Scientist: The target is arsenate reductase from Francisellaceae, possibly a single domain of it: MIKVFGINNCTSVRNTLKFFEEKDKKVEYVNLRQEKPTWQEMQKIKQIGHFETIDLFNSNGKLFAEMGLKDRFDSLSEEEAFKLLVTDALLFKRPLVVDGNYARTGWNKKEYEEKWG

The starting binder is a nanobody of 126 residues: QVQLVETGGGLVQPGGSLRLSCTASGFDDNGLGENWVRQAPGKGLEWLSGIGVITGKKYYADSVKGRFTISRDNAKNTLYLQMNSLQPDDTAVYFCAKSNVFNASNPRDVTDLQYWGQGTQVTVSS

Predicted complex (target, then binder):
């Protein structure tokens, strides 16, 4: 089953959910404003997607910049970064998509068609 | 806390029409699927209709297709079921239900429905 992490007001998240519904996929949606992954879940997702810790963050976003993370991110441990990430849904790179042993962030129609089309 | 409230049930004569409403409160997530389900006296749950919130694609059970219409008013955050040509065997408690899981390949699958209203009684009788 495909699992999508996001927020409702994000265009990329809406595009992703629309794509999966049009492809008749079974999808679980996790609203990050309501529920955030645990440390163990995030470590598993990082392994599945071969992510660096920074890839899970909306690093081009206003909140990331306002928190000064551009200057200090490299000094954070993985656990310290996770503790920050779960403080606000707006810090997450969205959508985060997990499907078995595959995971990705963001929306790209061509890449989604190649994977699930 | 998410709450779903059905309204619009009541007594109606055979052949009549009724419009059910379902409002959600305490939750700003529209979810992936919104559904109507009924339970007739002494029977199990029967899925009737669903709508994909993102695409608006509508699904109907064969037993109600052509007579019932699901719709949504996004401005009011309200789900509707317009029921026409009602017959005595449509007598049931009607529930709205929502889920953060949507199975577009099998929209009739009620096992993933997480949020349920308390139901509204519809009685079709002379």
């Amino acid at each position: 089953m495909i699992k999508v992490f996001g927020i409702n007001n994000c265009t990329s998240v809406r595009n992703t959910l629309k794509f999966f519904e049009e492809k008749d996929k079974k999808v679980e949606y996790v609203n990050l404003r309501q529920e955030k992954p645990t440390w163990q879940e995030m470590q598993k997702i990082k392994q599945i997607g071969h992510f660096e810790t920074i890839d899970l963050f909306n690093s081009n976003g206003k909140l990331f910049a306002e928190m000064g993370l551009k200057d200090r991110f490299d000094s954070l441990s993985e656990e310290e970064a996770f503790k920050l990430l779960v403080t606000d849904a707006l810090l997450f790179k969205r959508p985060l998509v997990v499907d078995g042993n595959y995971a990705r962030t963001g929306w790209n129609k061509k890449e989604y068609e190649e994977k699930w089309g | 806390q998410v709450q779903l409230v059905e309204t619009g049930g009541g007594l109606v004569q055979p052949g009549g029409s009724l419009r059910l409403s379902c409002t959600a409160s305490g939750f700003d997530d529209n979810g992936l699927g919104e559904n109507w389900v009924r339970q007739a006296p002494g029977k199990g749950l029967e899925w009737l209709s669903g709508i994909g919130v993102i695409t608006g694609k509508k699904y109907y059970a064969d037993s109600v297709k052509g007579r019932f219409t699901i719709s949504r008013d996004n401005a009011k955050n309200t789900l509707y079921l317009q029921m026409n040509s009602l017959q005595p065997d449509d007598t049931a408690v009607y529930f709205c239900a929502k889920s953060n899981v949507f199975n577009a390949s099998n929209p009739r699958d009620v096992t993933d429905l997480q949020y349920w209203g308390q139901g509204t009684q519809v009685t079709v009788s002379s």

Where does it sit?

Colleague: Across a helix carrying target L17, K18 and E21, and a strand running from K26 to N31. The binder's CDR2 loop faces the helix, CDR3 pairs backbone to backbone with the strand, and CDR1 reaches target loop residues N8 and Q34. Numbering is sequential along each chain, with no antibody scheme. All structures and changes in binding here come from computation, not measurement.

Scientist: Taking this binder as the baseline, what does D112→Q do to its affinity for the target?

Colleague: Lowers it, in the prediction. D112 in CDR3 forms a salt bridge with target K26, which neutral glutamine cannot do. That is the likely cost, though the mutant has no reliable modelled position. Aspartate stays.

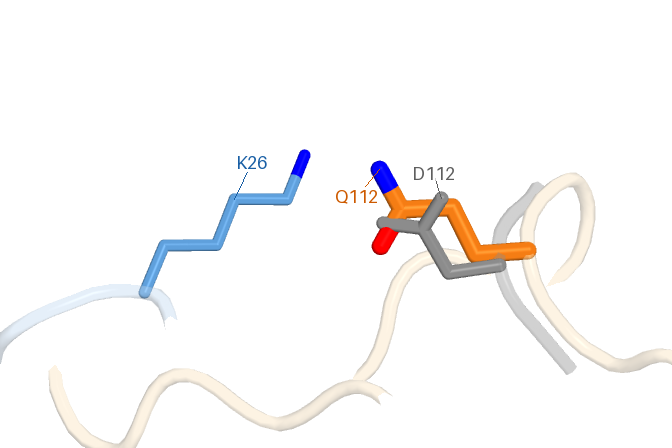
Binder D112→Q beside target K26, with the old side chain gray, the new one orange and the target blue. Only one of the repeated predictions is pictured each time, with dashes for its possible hydrogen bonds; the text goes by what most predictions agree on, which may be fewer bonds.

Scientist: In which direction does G52→D + I54→V + K57→T + V101→P push binding?

Colleague: Far downward, as computed, so the baseline stands. Originally, binder I54 rests on target L17 and binder V101 on target K26 and E28, while G52 and K57 in CDR2 make little or no contact. The mutant cannot be placed with confidence. Aspartate might repel target E21, and proline might distort CDR3's strand pairing, but neither is tested alone.

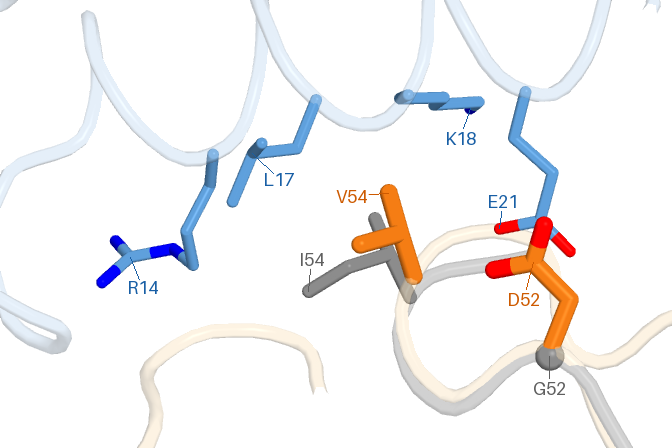
Binder I54→V + G52→D, laid onto the earlier pose, near target R14, L17, K18 and E21.

Scientist: How does A104→P alter the way the binder recognises the target?

Colleague: Predicted recognition is essentially unchanged. Alanine in CDR3 touches target D24, and proline also reaches E21 and K25, while binder D29 stops packing against target N8. The extra contact brings no evident net benefit, and alanine stays.

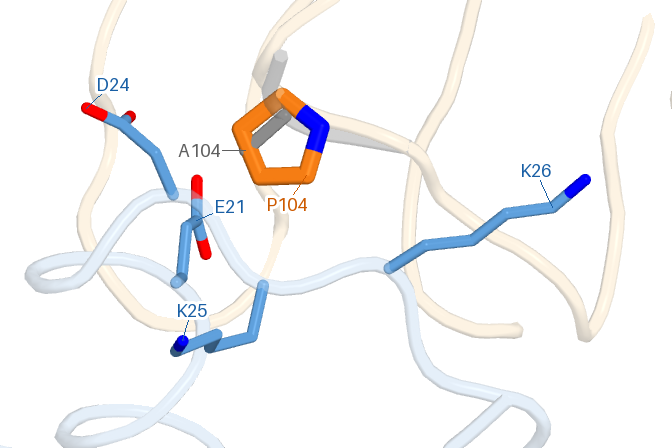
Binder A104→P with target E21, D24, K25 and K26.

Scientist: What does L32→I + T55→I + N100→R + V101→I do to affinity?

Colleague: Raises predicted affinity, and this mutant becomes the baseline. In CDR1, I32 meets target V27 and Y29, where leucine had no steady contact. In CDR2, I55 gives up threonine's hydrogen bond to target E21 but packs along K18, E21 and E22. Binder R100 keeps the backbone pairing with target Y29 and adds salt bridges to E28 and E35, an acidic pair that suits arginine. The larger I101 extends to target M1. These gains plausibly outweigh binder D29 losing target N8, though the credit is shared.

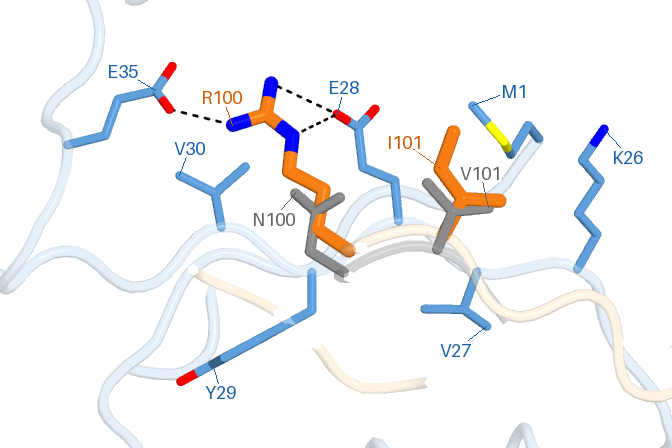
Binder N100→R + V101→I with target M1, K26, E28, Y29 and E35.

Scientist: In which direction does I54→V + I55→T + R100→N + N103→Y push binding?

Colleague: Downward, by prediction, so none is kept. Binder N100 retains the backbone pairing but loses both salt bridges, a plausible cause. Binder T55 regains its hydrogen bond to target E21, V54 touches target R14 in place of K18, and Y103 lies against target K26 as asparagine did.

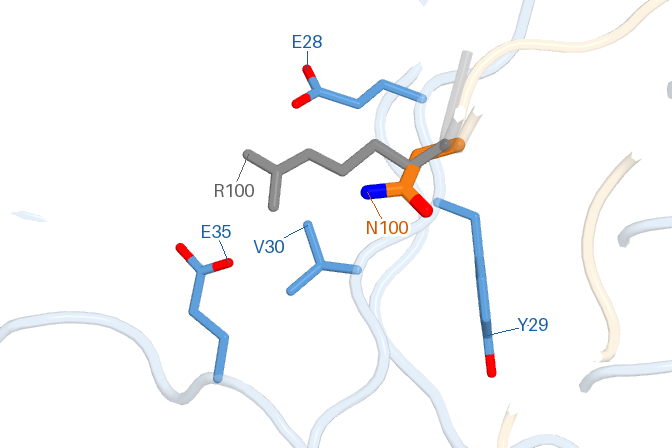
Binder R100→N with target E28, Y29, V30 and E35.

Scientist: How does R100→T + I101→V + N103→R + R108→S alter recognition?

Colleague: Modelled recognition worsens greatly, and the baseline holds. Within CDR3, threonine forfeits the bridges to target E28 and E35, and valine no longer reaches target M1. Binder R103 gains a salt bridge to target D24, apparently too little compensation. Binder position 108 has no steady contact either way.

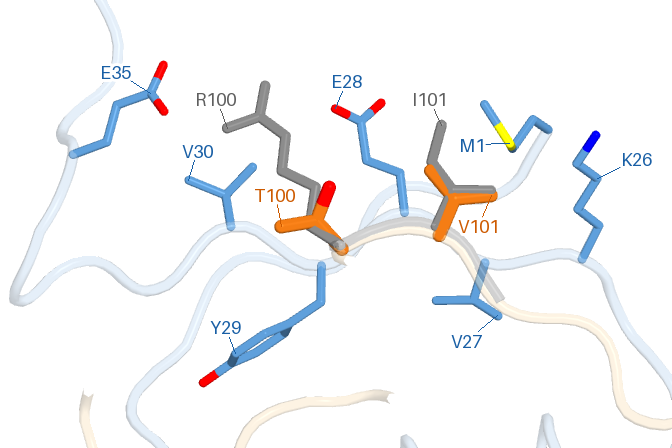
Binder R100→T + I101→V with target M1, K26, E28, Y29 and E35.

Scientist: What does F27→L + N30→D + N103→S + D112→E do to affinity?

Colleague: It is expected to lower it, so the mutant is dropped. Binder position 27 still grazes target Q34, and positions 103 and 112 keep their contacts with target K26. Binder D30 hydrogen-bonds to target N31, whose backbone asparagine had engaged. Elsewhere, binder I32 and R100 lose packing against target V27 and E28, respectively. These small shifts offer no clear explanation.

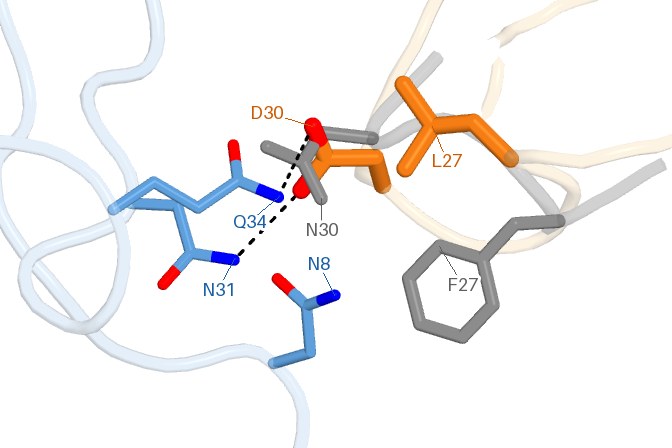
Binder N30→D + F27→L, with the old binder laid onto the new pose, near target N8, N31 and Q34.

Scientist: In which direction does I32→L push binding?

Colleague: Downward, in the model. Leucine loses isoleucine's contacts with target V27 and Y29, and some new packing elsewhere does not make up for it. The two are isomers, so shape probably matters: branching next to the backbone seems to fit this hydrophobic spot better. This reversal isolates one useful part of the earlier gain, and I32 stays.

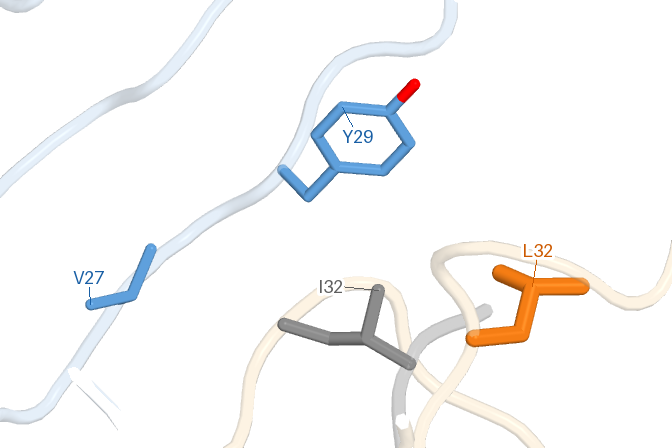
Binder I32→L with target V27 and Y29.

Scientist: How does I55→N alter recognition?

Colleague: Predicted recognition worsens sharply, so isoleucine remains. Asparagine hydrogen-bonds to target E21 but loses the packing along K18, E21 and E22, and binder I32 comes away from target V27 and Y29. Charged side chains have nonpolar stems, and covering them seems worth more here than a hydrogen bond alone. Threonine made such a bond too, but still packed against the helix.

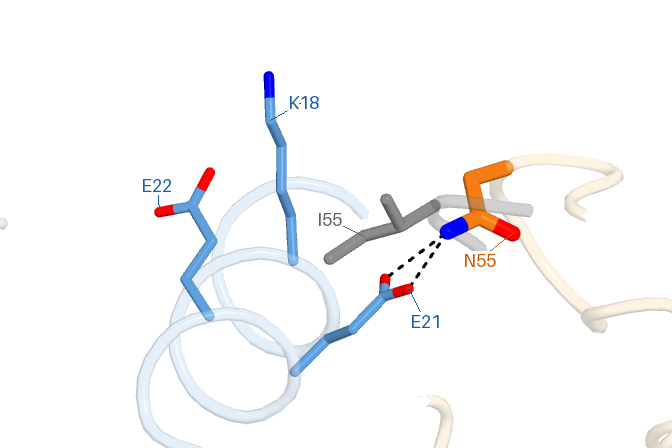
Binder I55→N with target K18, E21 and E22.

Scientist: What does I54→M + K57→H + I101→Y + F102→K do to affinity?

Colleague: Lowers computed affinity a great deal, and nothing carries forward. In the baseline, binder F102 lies against target E21 and pairs with the V27 backbone, I101 covers target M1, K26 and E28, I54 meets the helix, and K57 only brushes the target. Tyrosine may crowd the strand and lysine removes an aromatic surface, but without a trustworthy pose these are guesses.

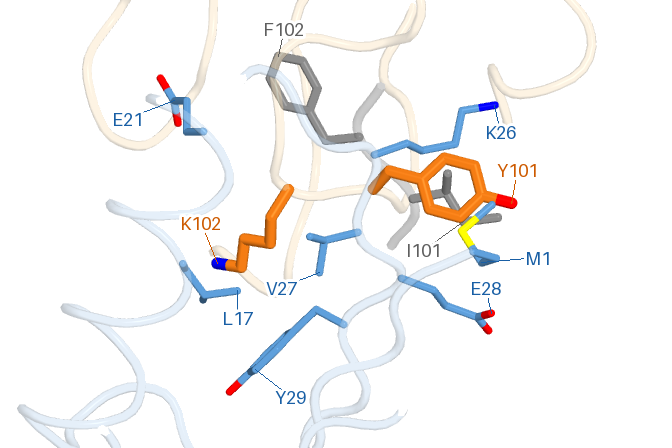
Binder I101→Y + F102→K with target M1, E21, K26, V27 and E28.

Scientist: In which direction does G52→N + I54→F + I55→L + R100→P push binding?

Colleague: Steeply downward, as predicted, leaving the baseline in place. The new contacts are uncertain because no convincing pose emerges. Proline lacks both arginine's charge and a backbone NH, so it removes the salt bridges and may disturb pairing with target Y29. The CDR2 substitutions also reshape the surface facing target L17, K18 and E21.

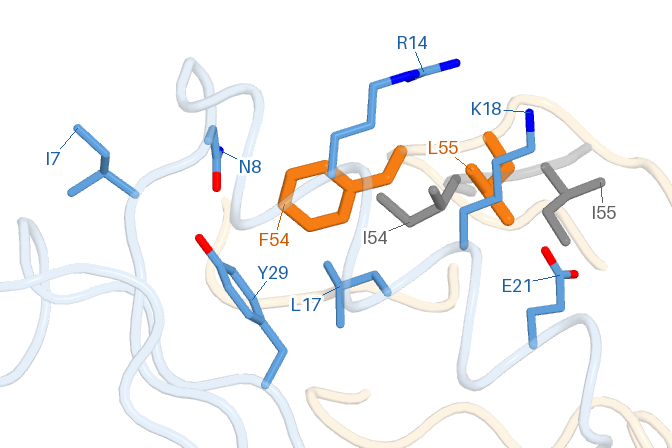
Binder I54→F + I55→L with target R14, L17, K18, E21 and Y29.

Scientist: How does G52→H alter recognition?

Colleague: Modelled recognition improves greatly, making this the baseline. Glycine hardly reaches target E21, whereas histidine settles against L17. Its CDR2 neighbours gain too: I54 adds target N8 and Y29, and I55 adds target L17, although binder I32 loses target V27. The ring probably fills a gap and helps seat the loop. Aspartate and asparagine here came only alongside other substitutions, so their own effects are unknown.

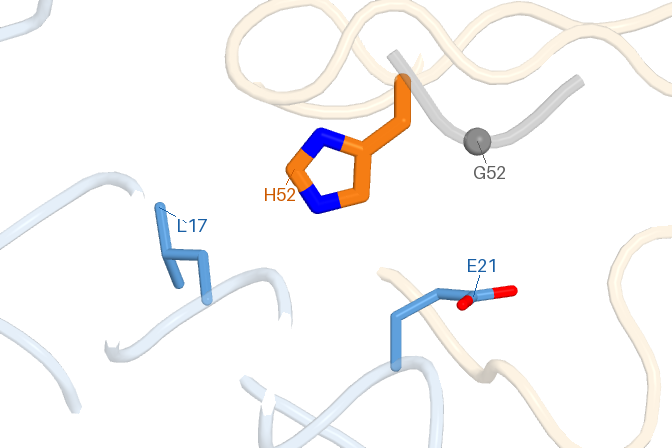
Binder G52→H with target L17 and E21.

Scientist: What does N30→L + R100→M + I101→D + A104→E do to affinity?

Colleague: Lowers it severely, in the prediction, so the baseline is unchanged. The mutant has no dependable pose. Leucine cannot reproduce binder N30's side-chain hydrogen bonding near target N31 and E35, and methionine cannot form salt bridges. The new acids replace residues lying against target E28, E21 and D24, so charge repulsion is a reasonable suspicion.

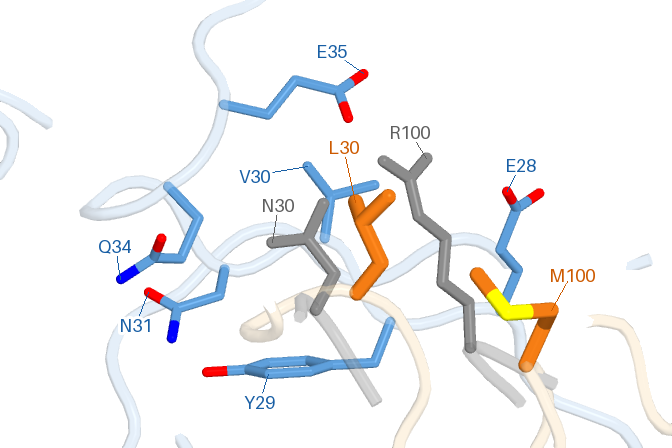
Binder N30→L + R100→M, laid onto the earlier pose, near target E28, Y29, N31 and E35.

Scientist: In which direction does I54→M + Y59→I + R100→A + A104→V push binding?

Colleague: Far downward, as modelled, and none is retained. Binder M54 loses target Y29, I59 loses tyrosine's hydrogen bond to target E21, and A100 loses the salt bridges. Binder V104 only skims target E21 and D24 and lacks alanine's backbone bond to target K25. With losses in both CDR2 and CDR3, no single substitution can be blamed.

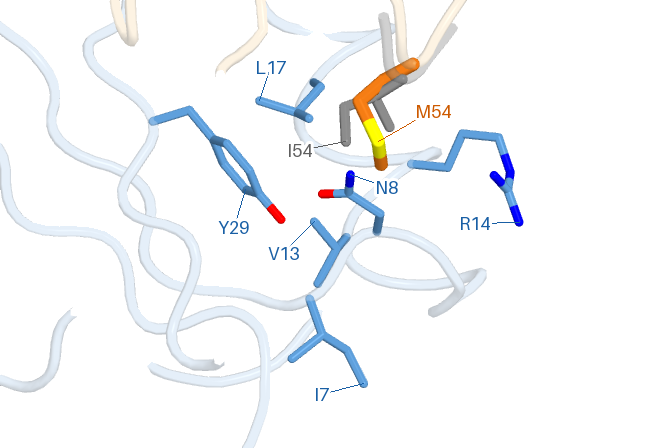
Binder I54→M with target N8, R14, L17 and Y29.

Scientist: How does D28→T + G31→S + G33→A + V110→L alter recognition?

Colleague: Predicted recognition improves, and all four join the baseline. In CDR1, T28 still rests on target Q34 but loses aspartate's hydrogen bond. The other three make no steady contact before or after, while binder I54 gains a backbone hydrogen bond to target R14. The contacts hardly explain the gain; replacing two glycines might stiffen CDR1.

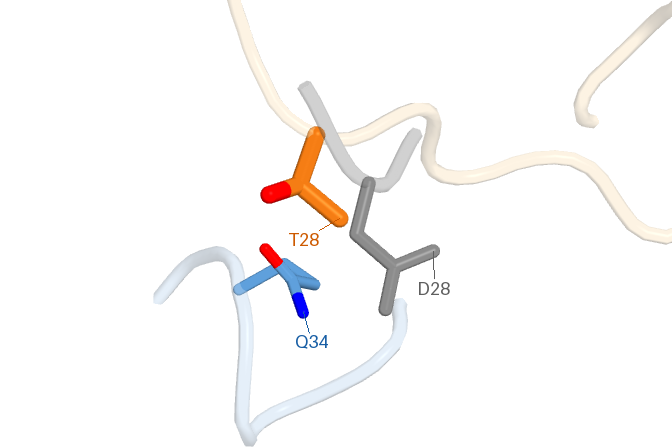
Binder D28→T beside target Q34.

Scientist: Which design comes out best overall?

Colleague: That latest mutant, predicted to bind far better than the start, with a confidently modelled interface. It carries D28→T + G31→S + L32→I + G33→A + G52→H + T55→I + N100→R + V101→I + V110→L.

Its sequence is: QVQLVETGGGLVQPGGSLRLSCTASGFTDNSIAENWVRQAPGKGLEWLSGIHVIIGKKYYADSVKGRFTISRDNAKNTLYLQMNSLQPDDTAVYFCAKSRIFNASNPRDLTDLQYWGQGTQVTVSS

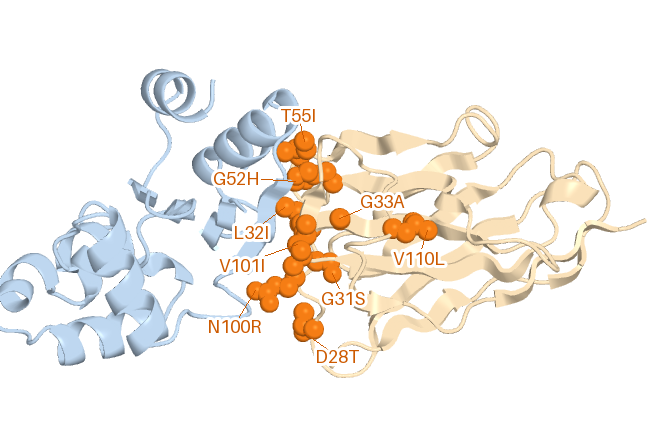
The final complex, with the target pale blue, the binder pale orange and side chains that differ from the start as orange spheres.

Scientist: So what does this target want from a binder?

Colleague: The predictions favor close packing around target L17, Y29 and the neighbouring helix surface. Single substitutions support isoleucine at binder 32, histidine at 52 and isoleucine at 55, and I54 shares that patch. Binder K57 and Y59 supply polar partners for target E21.

Along the target strand, they favor backbone pairing through binder 100, 102 and 104, and aspartate at 112 opposite target K26. Arginine at 100, facing target E28 and E35, and isoleucine at 101 also look favorable, though that evidence comes from combined substitutions.

They argue against leucine at binder 32, trading packing for a hydrogen bond at 55, and neutralising 112. More tentatively, they disfavor proline at 100 or 101 and new acids facing the target's acidic residues.